User: My target is a bacterial protein annotated as Chordopoxvirus fusion protein. What is its binding site like?

Target sequence: MEASAARKIAEVIGVVYEELKNTVTKTEFNELKEVIRELAEAQKRTEQRVEELAEAQRRTEERLTRLEAVVEELAEAQRRTEVEVRELAMAIKDTRIMVGGLSDAVGYGLEDRAIKSLPTLLRSRYEIEVDSPLVRKFVKYNGRHDEINIYGTGRKGKKILHIIGEAKARLAKKHIDDFLKLVDRLENKGIITRDRFLLVVTYSVEPEVEEYARDKGLQVIWSFEI

Starting minibinder, 85 residues: SEERRRFEEQLRILEEGAERIKRLGAESGDKERVGREGEAIMEESLAEAFGEAPSPVEVASVIVSAVVIFLQAFFTIFEAWERRQ

Computed backbone of the complex, before any changes:
Amino acid sequence: MEASAARKIAEVIGVVYEELKNTVTKTEFNELKEVIRELAEAQKRTEQRVEELAEAQRRTEERLTRLEAVVEELAEAQRRTEVEVRELAMAIKDTRIMVGGLSDAVGYGLEDRAIKSLPTLLRSRYEIEVDSPLVRKFVKYNGRHDEINIYGTGRKGKKILHIIGEAKARLAKKHIDDFLKLVDRLENKGIITRDRFLLVVTYSVEPEVEEYARDKGLQVIWSFEI
Amino acid sequence: SEERRRFEEQLRILEEGAERIKRLGAESGDKERVGREGEAIMEESLAEAFGEAPSPVEVASVIVSAVVIFLQAFFTIFEAWERRQ
Repeated sequence: MEASAARKIAEVIGVVYEELKNTVTKTEFNELKEVIRELAEAQKRTEQRVEELAEAQRRTEERLTRLEAVVEELAEAQRRTEVEVRELAMAIKDTRIMVGGLSDAVGYGLEDRAIKSLPTLLRSRYEIEVDSPLVRKFVKYNGRHDEINIYGTGRKGKKILHIIGEAKARLAKKHIDDFLKLVDRLENKGIITRDRFLLVVTYSVEPEVEEYARDKGLQVIWSFEI
Repeated sequence: SEERRRFEEQLRILEEGAERIKRLGAESGDKERVGREGEAIMEESLAEAFGEAPSPVEVASVIVSAVVIFLQAFFTIFEAWERRQ
């Protein structure tokens, strides 16, 4: 571009020289000088316009630099927020683990009380004579195992019953459903019969959950009853 | 201000070319030689001035400046030749 443009412009000026070198009169010379003076004046106006554009461009660059600084501040604030959210999520997870551990400990204590005290209650309220101390029992089948938290056998009159129970600090419908699934698995594997007594000992149960358990044939026993 | 420095350098290059043309005209009365060698000087000067990598607006400024500067050099030569007659 530059070499081609330089040649073309030099050629145009050269043509002007060739037209004038032999034929310039005083009149033509003075007329051309006036045209050149006018062109020089136009060039000065162009230089002023170029200077104005350069100043506008500099102002734009300054505004872009300030914008870049603001964007960097926003990105840093976002990273701090992401770290804080992650730390909060970790604290929530740790709290849930602690609450789960506390719930297990409370349930384990209630379960131990139930194992010790239930034979007396089963005899007095349900006329069931427990044959041997109630135990926590693991049942193993086909590479799986289930845990029965309260297990034993007993008699009501001449009828022999499997006693199957658990303790929950707070009894929910999910616990009842899971427990009944366990009972179904034990029946299906022939580990227990349909002659069974199902119970749950709890510190806390909502009335609608207690009714749901009763409708399923599950006896709900309050911790204070034992 | 960087644009101003480039433009000032471009003008310096063109003005040096114009001085070369004026010296050529002062040393020679051969109008054909002045035309031929003057055009070569203009081409060289313009190519060097464009080598400073001007923006499109700067290109227009360099072109107008070159026309003004080189034609004024030729008029200086014509006035000198006319006075010798």

Model: The site is a long helical surface with a hydrophobic stretch bordered by charged and polar residues. All structures and binding outcomes here are computed, and none is measured.

User: What happens on changing binder Phe50 to Leu?

Model: Predicted affinity is lower. Phe50, on the binder's second helix, rests against target Glu2, Ala5, Ala6 and Ile9. Leucine may cover this patch less well, but the design has no reliable bound model to show it. The start remains the current lead.

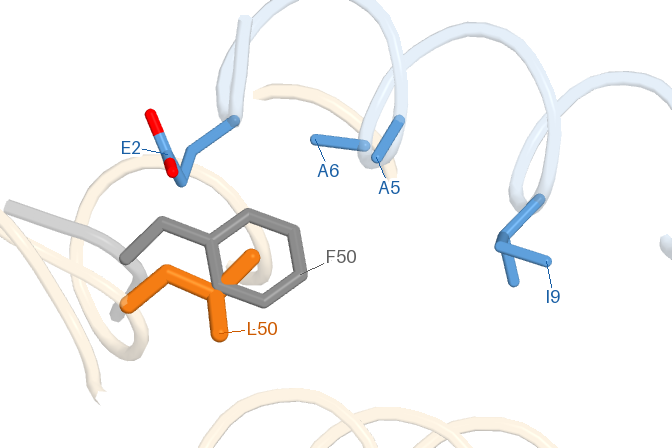
Phe50 to Leu, old side chain gray and new orange, with target Glu2, Ala5, Ala6 and Ile9 in blue. Each close-up shows one of several predicted models, with close polar atoms joined by dashes; only those that persist from model to model count as bonds in the text.

User: What about Gly35 to Phe with Ser61 to Gly?

Model: The calculation disfavors the pair. Gly35, on the second helix, grazes target Tyr17 and Glu18, while Ser61, on the third, brushes target Gln43, Thr46 and Val50. Phenylalanine could crowd the interface and glycine could loosen the helix, but their placement is uncertain.

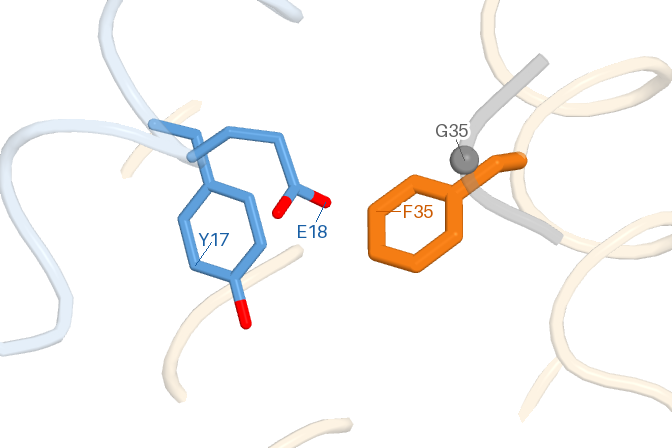
Gly35 to Phe, beside target Tyr17 and Glu18.

User: And Phe7 to Asn with Phe78 to Trp?

Model: Predicted affinity drops. Phe7, on the first helix, lies against target Glu47, and Phe78, on the third, meets target Tyr17, Leu20, Lys21 and Phe29. Either substitution might disturb packing, and no dependable structure separates them.

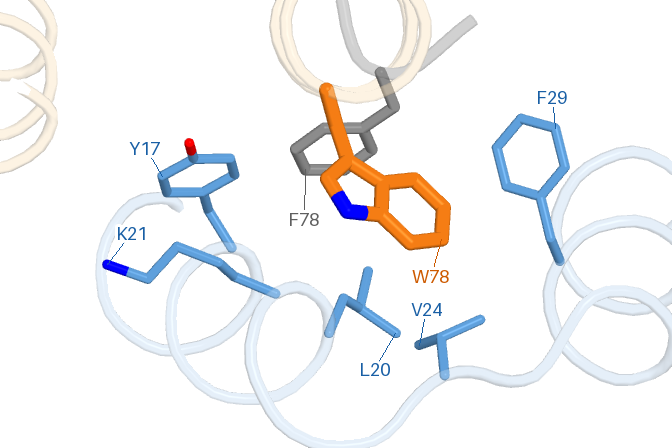
Phe78 to Trp, with target Tyr17, Leu20, Lys21, Val24 and Phe29.

User: How does Gly35 to Val fare alone?

Model: It is disfavored, and its new contacts are unresolved. Together with the phenylalanine design, this suggests little room for a side chain beside target Tyr17 and Glu18.

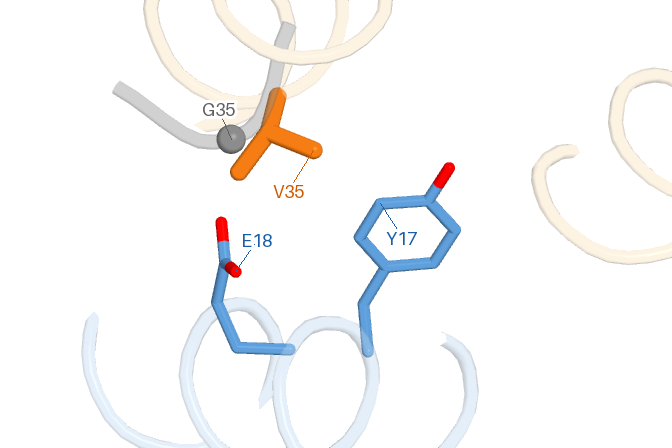
Gly35 to Val, beside target Tyr17 and Glu18.

User: And Phe50 to His?

Model: The calculation disfavors this substitution. Histidine keeps a ring but is smaller and more polar, which may suit target Ala5, Ala6 and Ile9 less well than phenylalanine does. Where it sits cannot be predicted with confidence.

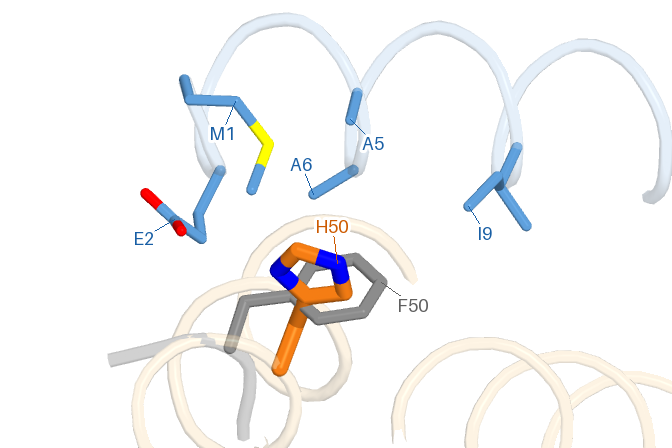
Phe50 to His, with target Met1, Glu2, Ala5, Ala6 and Ile9.

User: What of Glu32 to Ser with Val34 to Ser?

Model: This design has lower predicted affinity. On the second helix, Glu32 forms a salt bridge with target Lys21 despite the like charge of target Glu18 nearby, and Val34 touches target Tyr17. Short serines probably sacrifice the bridge and the packing, though the new geometry is unclear.

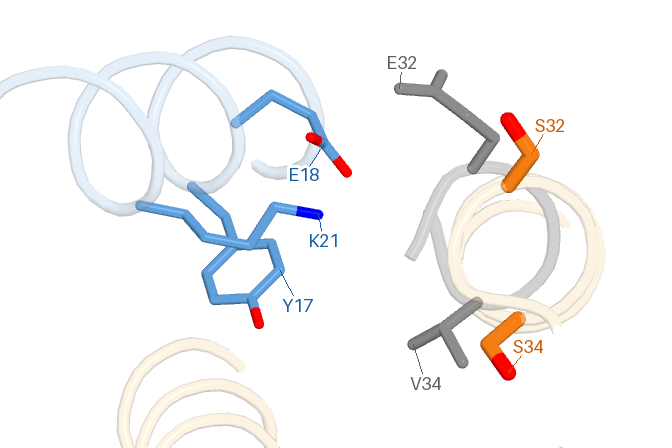
Glu32 to Ser and Val34 to Ser, with target Tyr17, Glu18 and Lys21.

User: Ser65 to Asn?

Model: Predicted affinity is higher, and this becomes the current lead. Ser65, on the third helix, hydrogen bonds to target Gln43, whereas asparagine only skims it. Binder Phe74 also loses contact with target Ile13, so the contacts do not explain the gain.

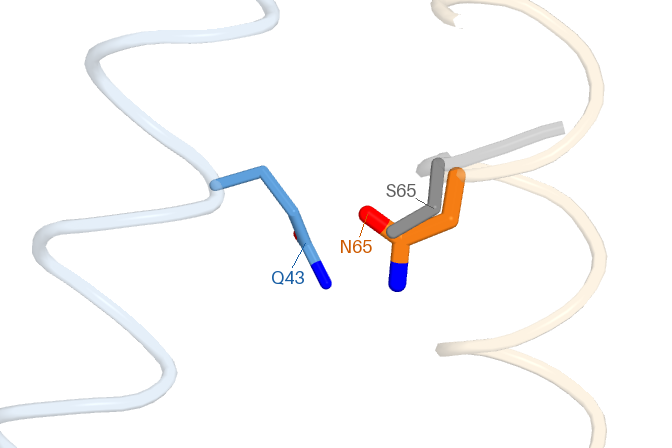
Ser65 to Asn, beside target Gln43.

User: On that background, what do Glu32 to Gln and Phe75 to Trp do?

Model: They are strongly disfavored. Phe75, on the third helix, nestles among target Leu20, Phe29, Leu32, Lys33 and Ile36. Tryptophan may be too large there, and neutral glutamine cannot keep the salt bridge to target Lys21. With no trustworthy complex, either could be responsible.

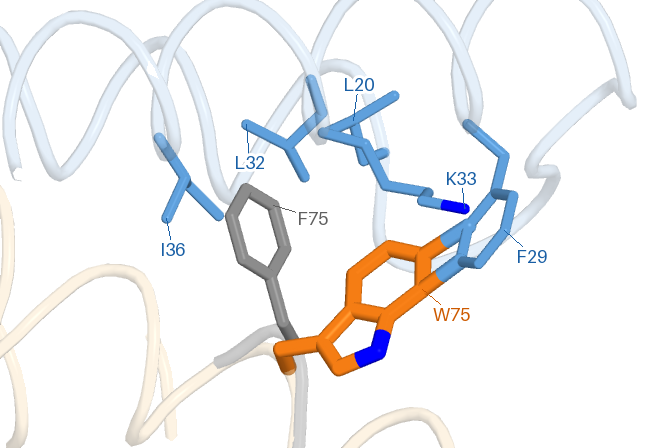
Phe75 to Trp, with target Leu20, Phe29, Leu32, Lys33 and Ile36.

User: And Phe75 to Tyr with Phe78 to Met?

Model: Predicted affinity is far lower. Both original rings cover the patch around target Leu20 and Phe29. Burying a hydroxyl or giving up a rigid ring could be costly, but the new arrangement is undetermined.

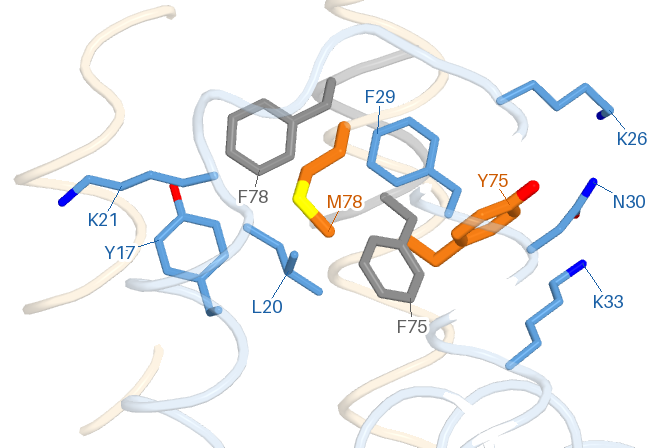
Phe75 to Tyr and Phe78 to Met, with target residues including Tyr17, Leu20, Phe29 and Lys33.

User: What about Lys31 to Asn?

Model: The calculation disfavors it. Lys31, on the second helix, makes a backbone hydrogen bond to target Tyr17 and leans on target Lys21. Asparagine may be too short for that packing, although its position is not reliably modelled.

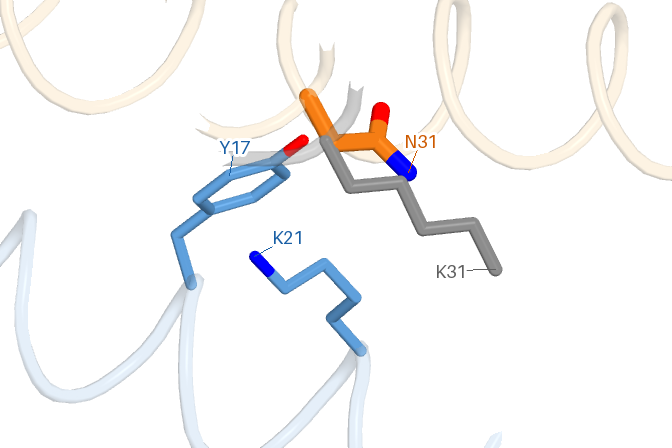
Lys31 to Asn, beside target Tyr17 and Lys21.

User: Glu3 to Leu?

Model: Predicted affinity is far higher, making this the current lead. Glu3, on the first helix, has no stable target contact, but leucine settles against target Val50 and Glu51, and binder Arg4 gains packing on Glu51. The likely benefit is added nonpolar contact and less negative charge near an acidic surface.

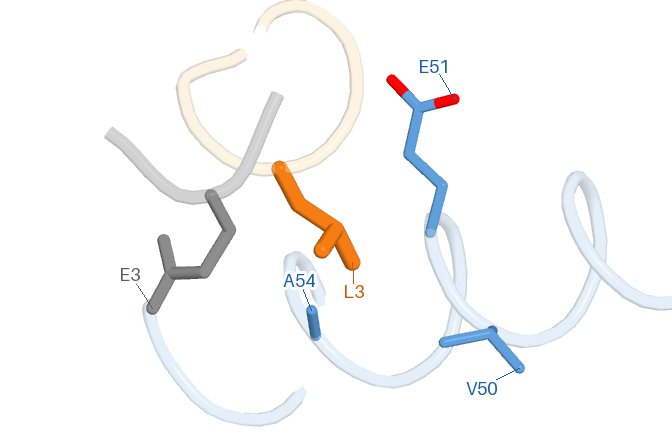
Glu3 to Leu, with target Val50, Glu51 and Ala54.

User: How about Phe50 to Glu?

Model: It is heavily disfavored, with no credible bound structure. In the current lead, Phe50 covers target Glu2, Ala5 and Ala6. A carboxylate would plausibly repel Glu2 and suit the alanines poorly.

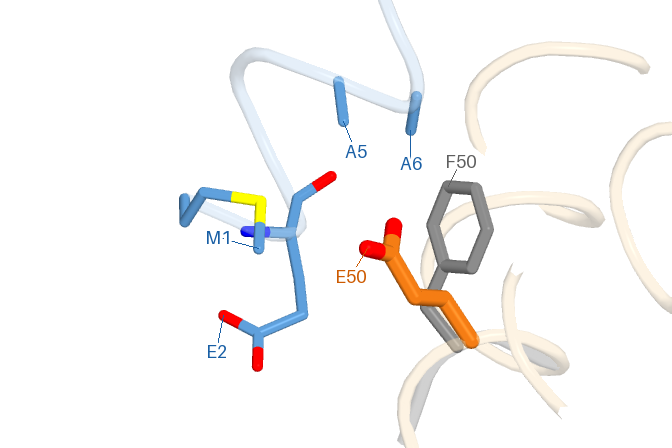
Phe50 to Glu, laid onto the earlier design's pose, with target Met1, Glu2, Ala5 and Ala6.

User: And Phe50 to Ile?

Model: Predicted affinity is about the same, so Phe50 stays. Isoleucine keeps only target Glu2, while binder Arg4 gains a salt bridge to target Glu51. A ring seems dispensable here, and leucine's poorer result may reflect its shape or the earlier background.

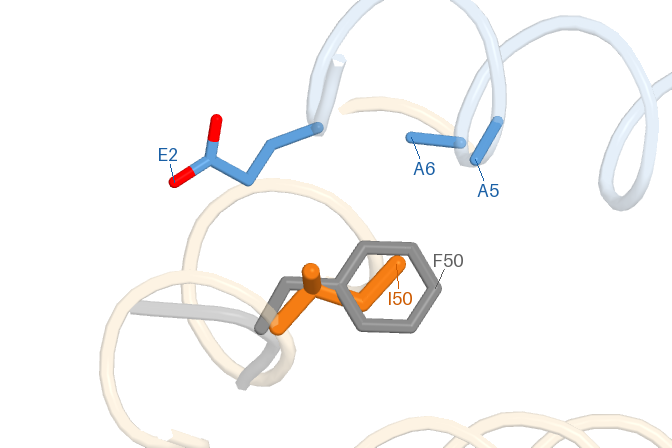
Phe50 to Ile, with target Glu2, Ala5 and Ala6.

User: What does Phe75 to Leu do?

Model: The calculation shows no clear preference, and the current lead stands. Leucine retains target Phe29 and Lys33 but loses Leu20, Leu32 and Ile36, suggesting that the ring's full reach is unnecessary.

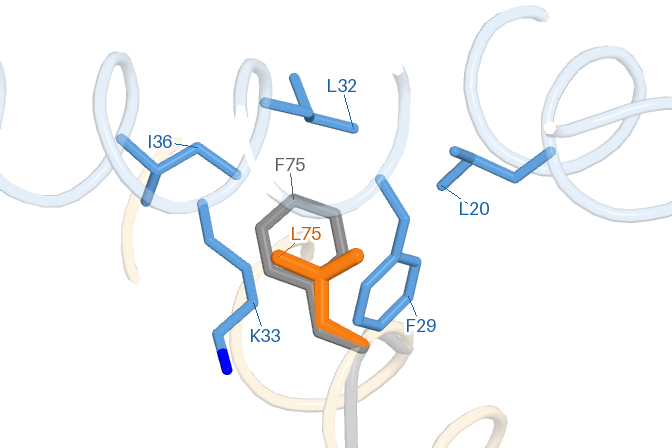
Phe75 to Leu, with target Leu20, Phe29, Leu32, Lys33 and Ile36.

User: And Phe75 to Val?

Model: Predicted affinity is again essentially unchanged, and Phe75 is kept. Valine also holds target Phe29 and Lys33, while binder Val68 loses target Ile36. Smaller hydrophobic residues appear tolerated here.

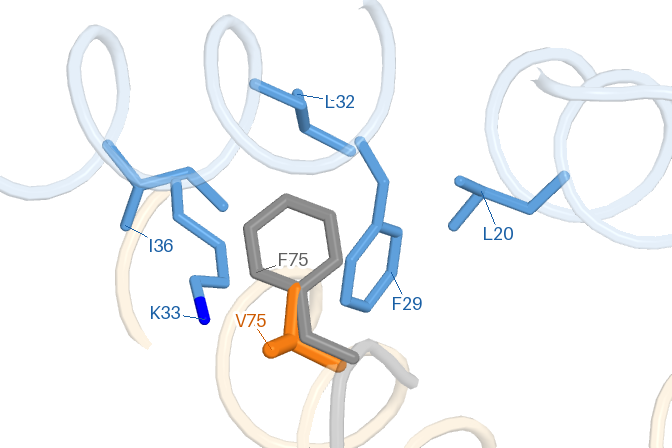
Phe75 to Val, with target Leu20, Phe29, Leu32, Lys33 and Ile36.

User: Leu46 to Phe?

Model: This lowers predicted affinity. Leu46, on the second helix, contacts target Ala6, Ile9 and Ala10. Phenylalanine keeps these and adds Ile13, while binder Phe50 and Phe74 regain target Ile9 and Ile13, respectively. The added contacts do not explain the loss, though the larger ring may strain the fit.

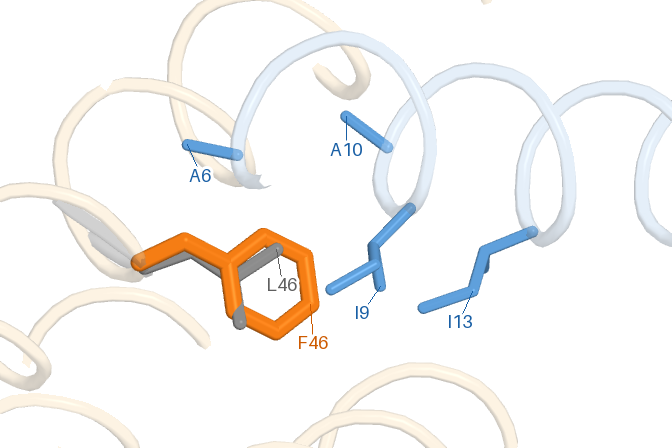
Leu46 to Phe, with target Ala6, Ile9, Ala10 and Ile13.

User: What about Leu11 to Arg with Leu71 to Ile?

Model: The pair is favored and becomes the current lead. Leu11, on the first helix, has no lasting target contact, whereas arginine forms a salt bridge with target Glu47. On the third helix, Ile71 keeps leucine's contacts with target Val16 and Ile36 but loses Ile13. Binder Phe74 picks up target Ile13 and Leu20, and binder Val68 loses target Ile36. The bridge or the repacking could help, but neither substitution is isolated.

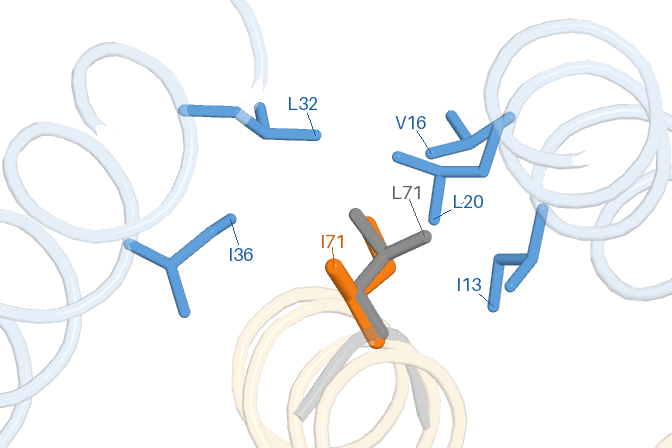
Leu71 to Ile, with target Ile13, Val16, Leu20, Leu32 and Ile36.

User: Which design is best overall, and what does this target want?

Model: That last design ranks highest, with predicted affinity far above the start. It carries Glu3 to Leu, Leu11 to Arg, Ser65 to Asn and Leu71 to Ile.

Final sequence: SELRRRFEEQRRILEEGAERIKRLGAESGDKERVGREGEAIMEESLAEAFGEAPSPVEVASVIVNAVVIFIQAFFTIFEAWERRQ

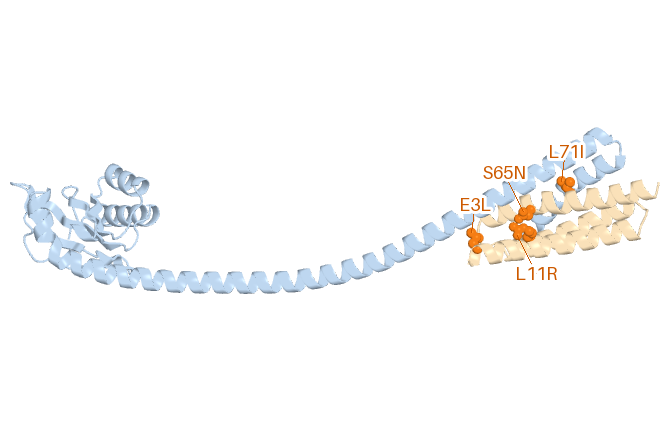
The final complex, target pale blue and binder pale orange, with side chains that differ from the start as orange spheres.

The predictions favor a hydrophobic binder face, with Leu46, Phe50, Ile71, Phe74, Phe75 and Phe78 covering the target's nonpolar stretch around Ile9, Ile13, Leu20, Phe29 and Ile36. Further along, they favor nonpolar binder Leu3 against target Val50, the clearest single gain. Polar partners complete that end, with binder Arg11 and Asn65 both engaging target Glu47 in the final model.

Binder position 50 tolerates isoleucine, and position 75 tolerates leucine or valine. The calculation disfavors bulk at position 35, phenylalanine at 46, asparagine at 31, and leucine, histidine or especially glutamate at 50. Evidence from paired substitutions alone also argues for keeping binder Phe7, Glu32, Val34 and Phe78, and against larger or more polar rings at position 75.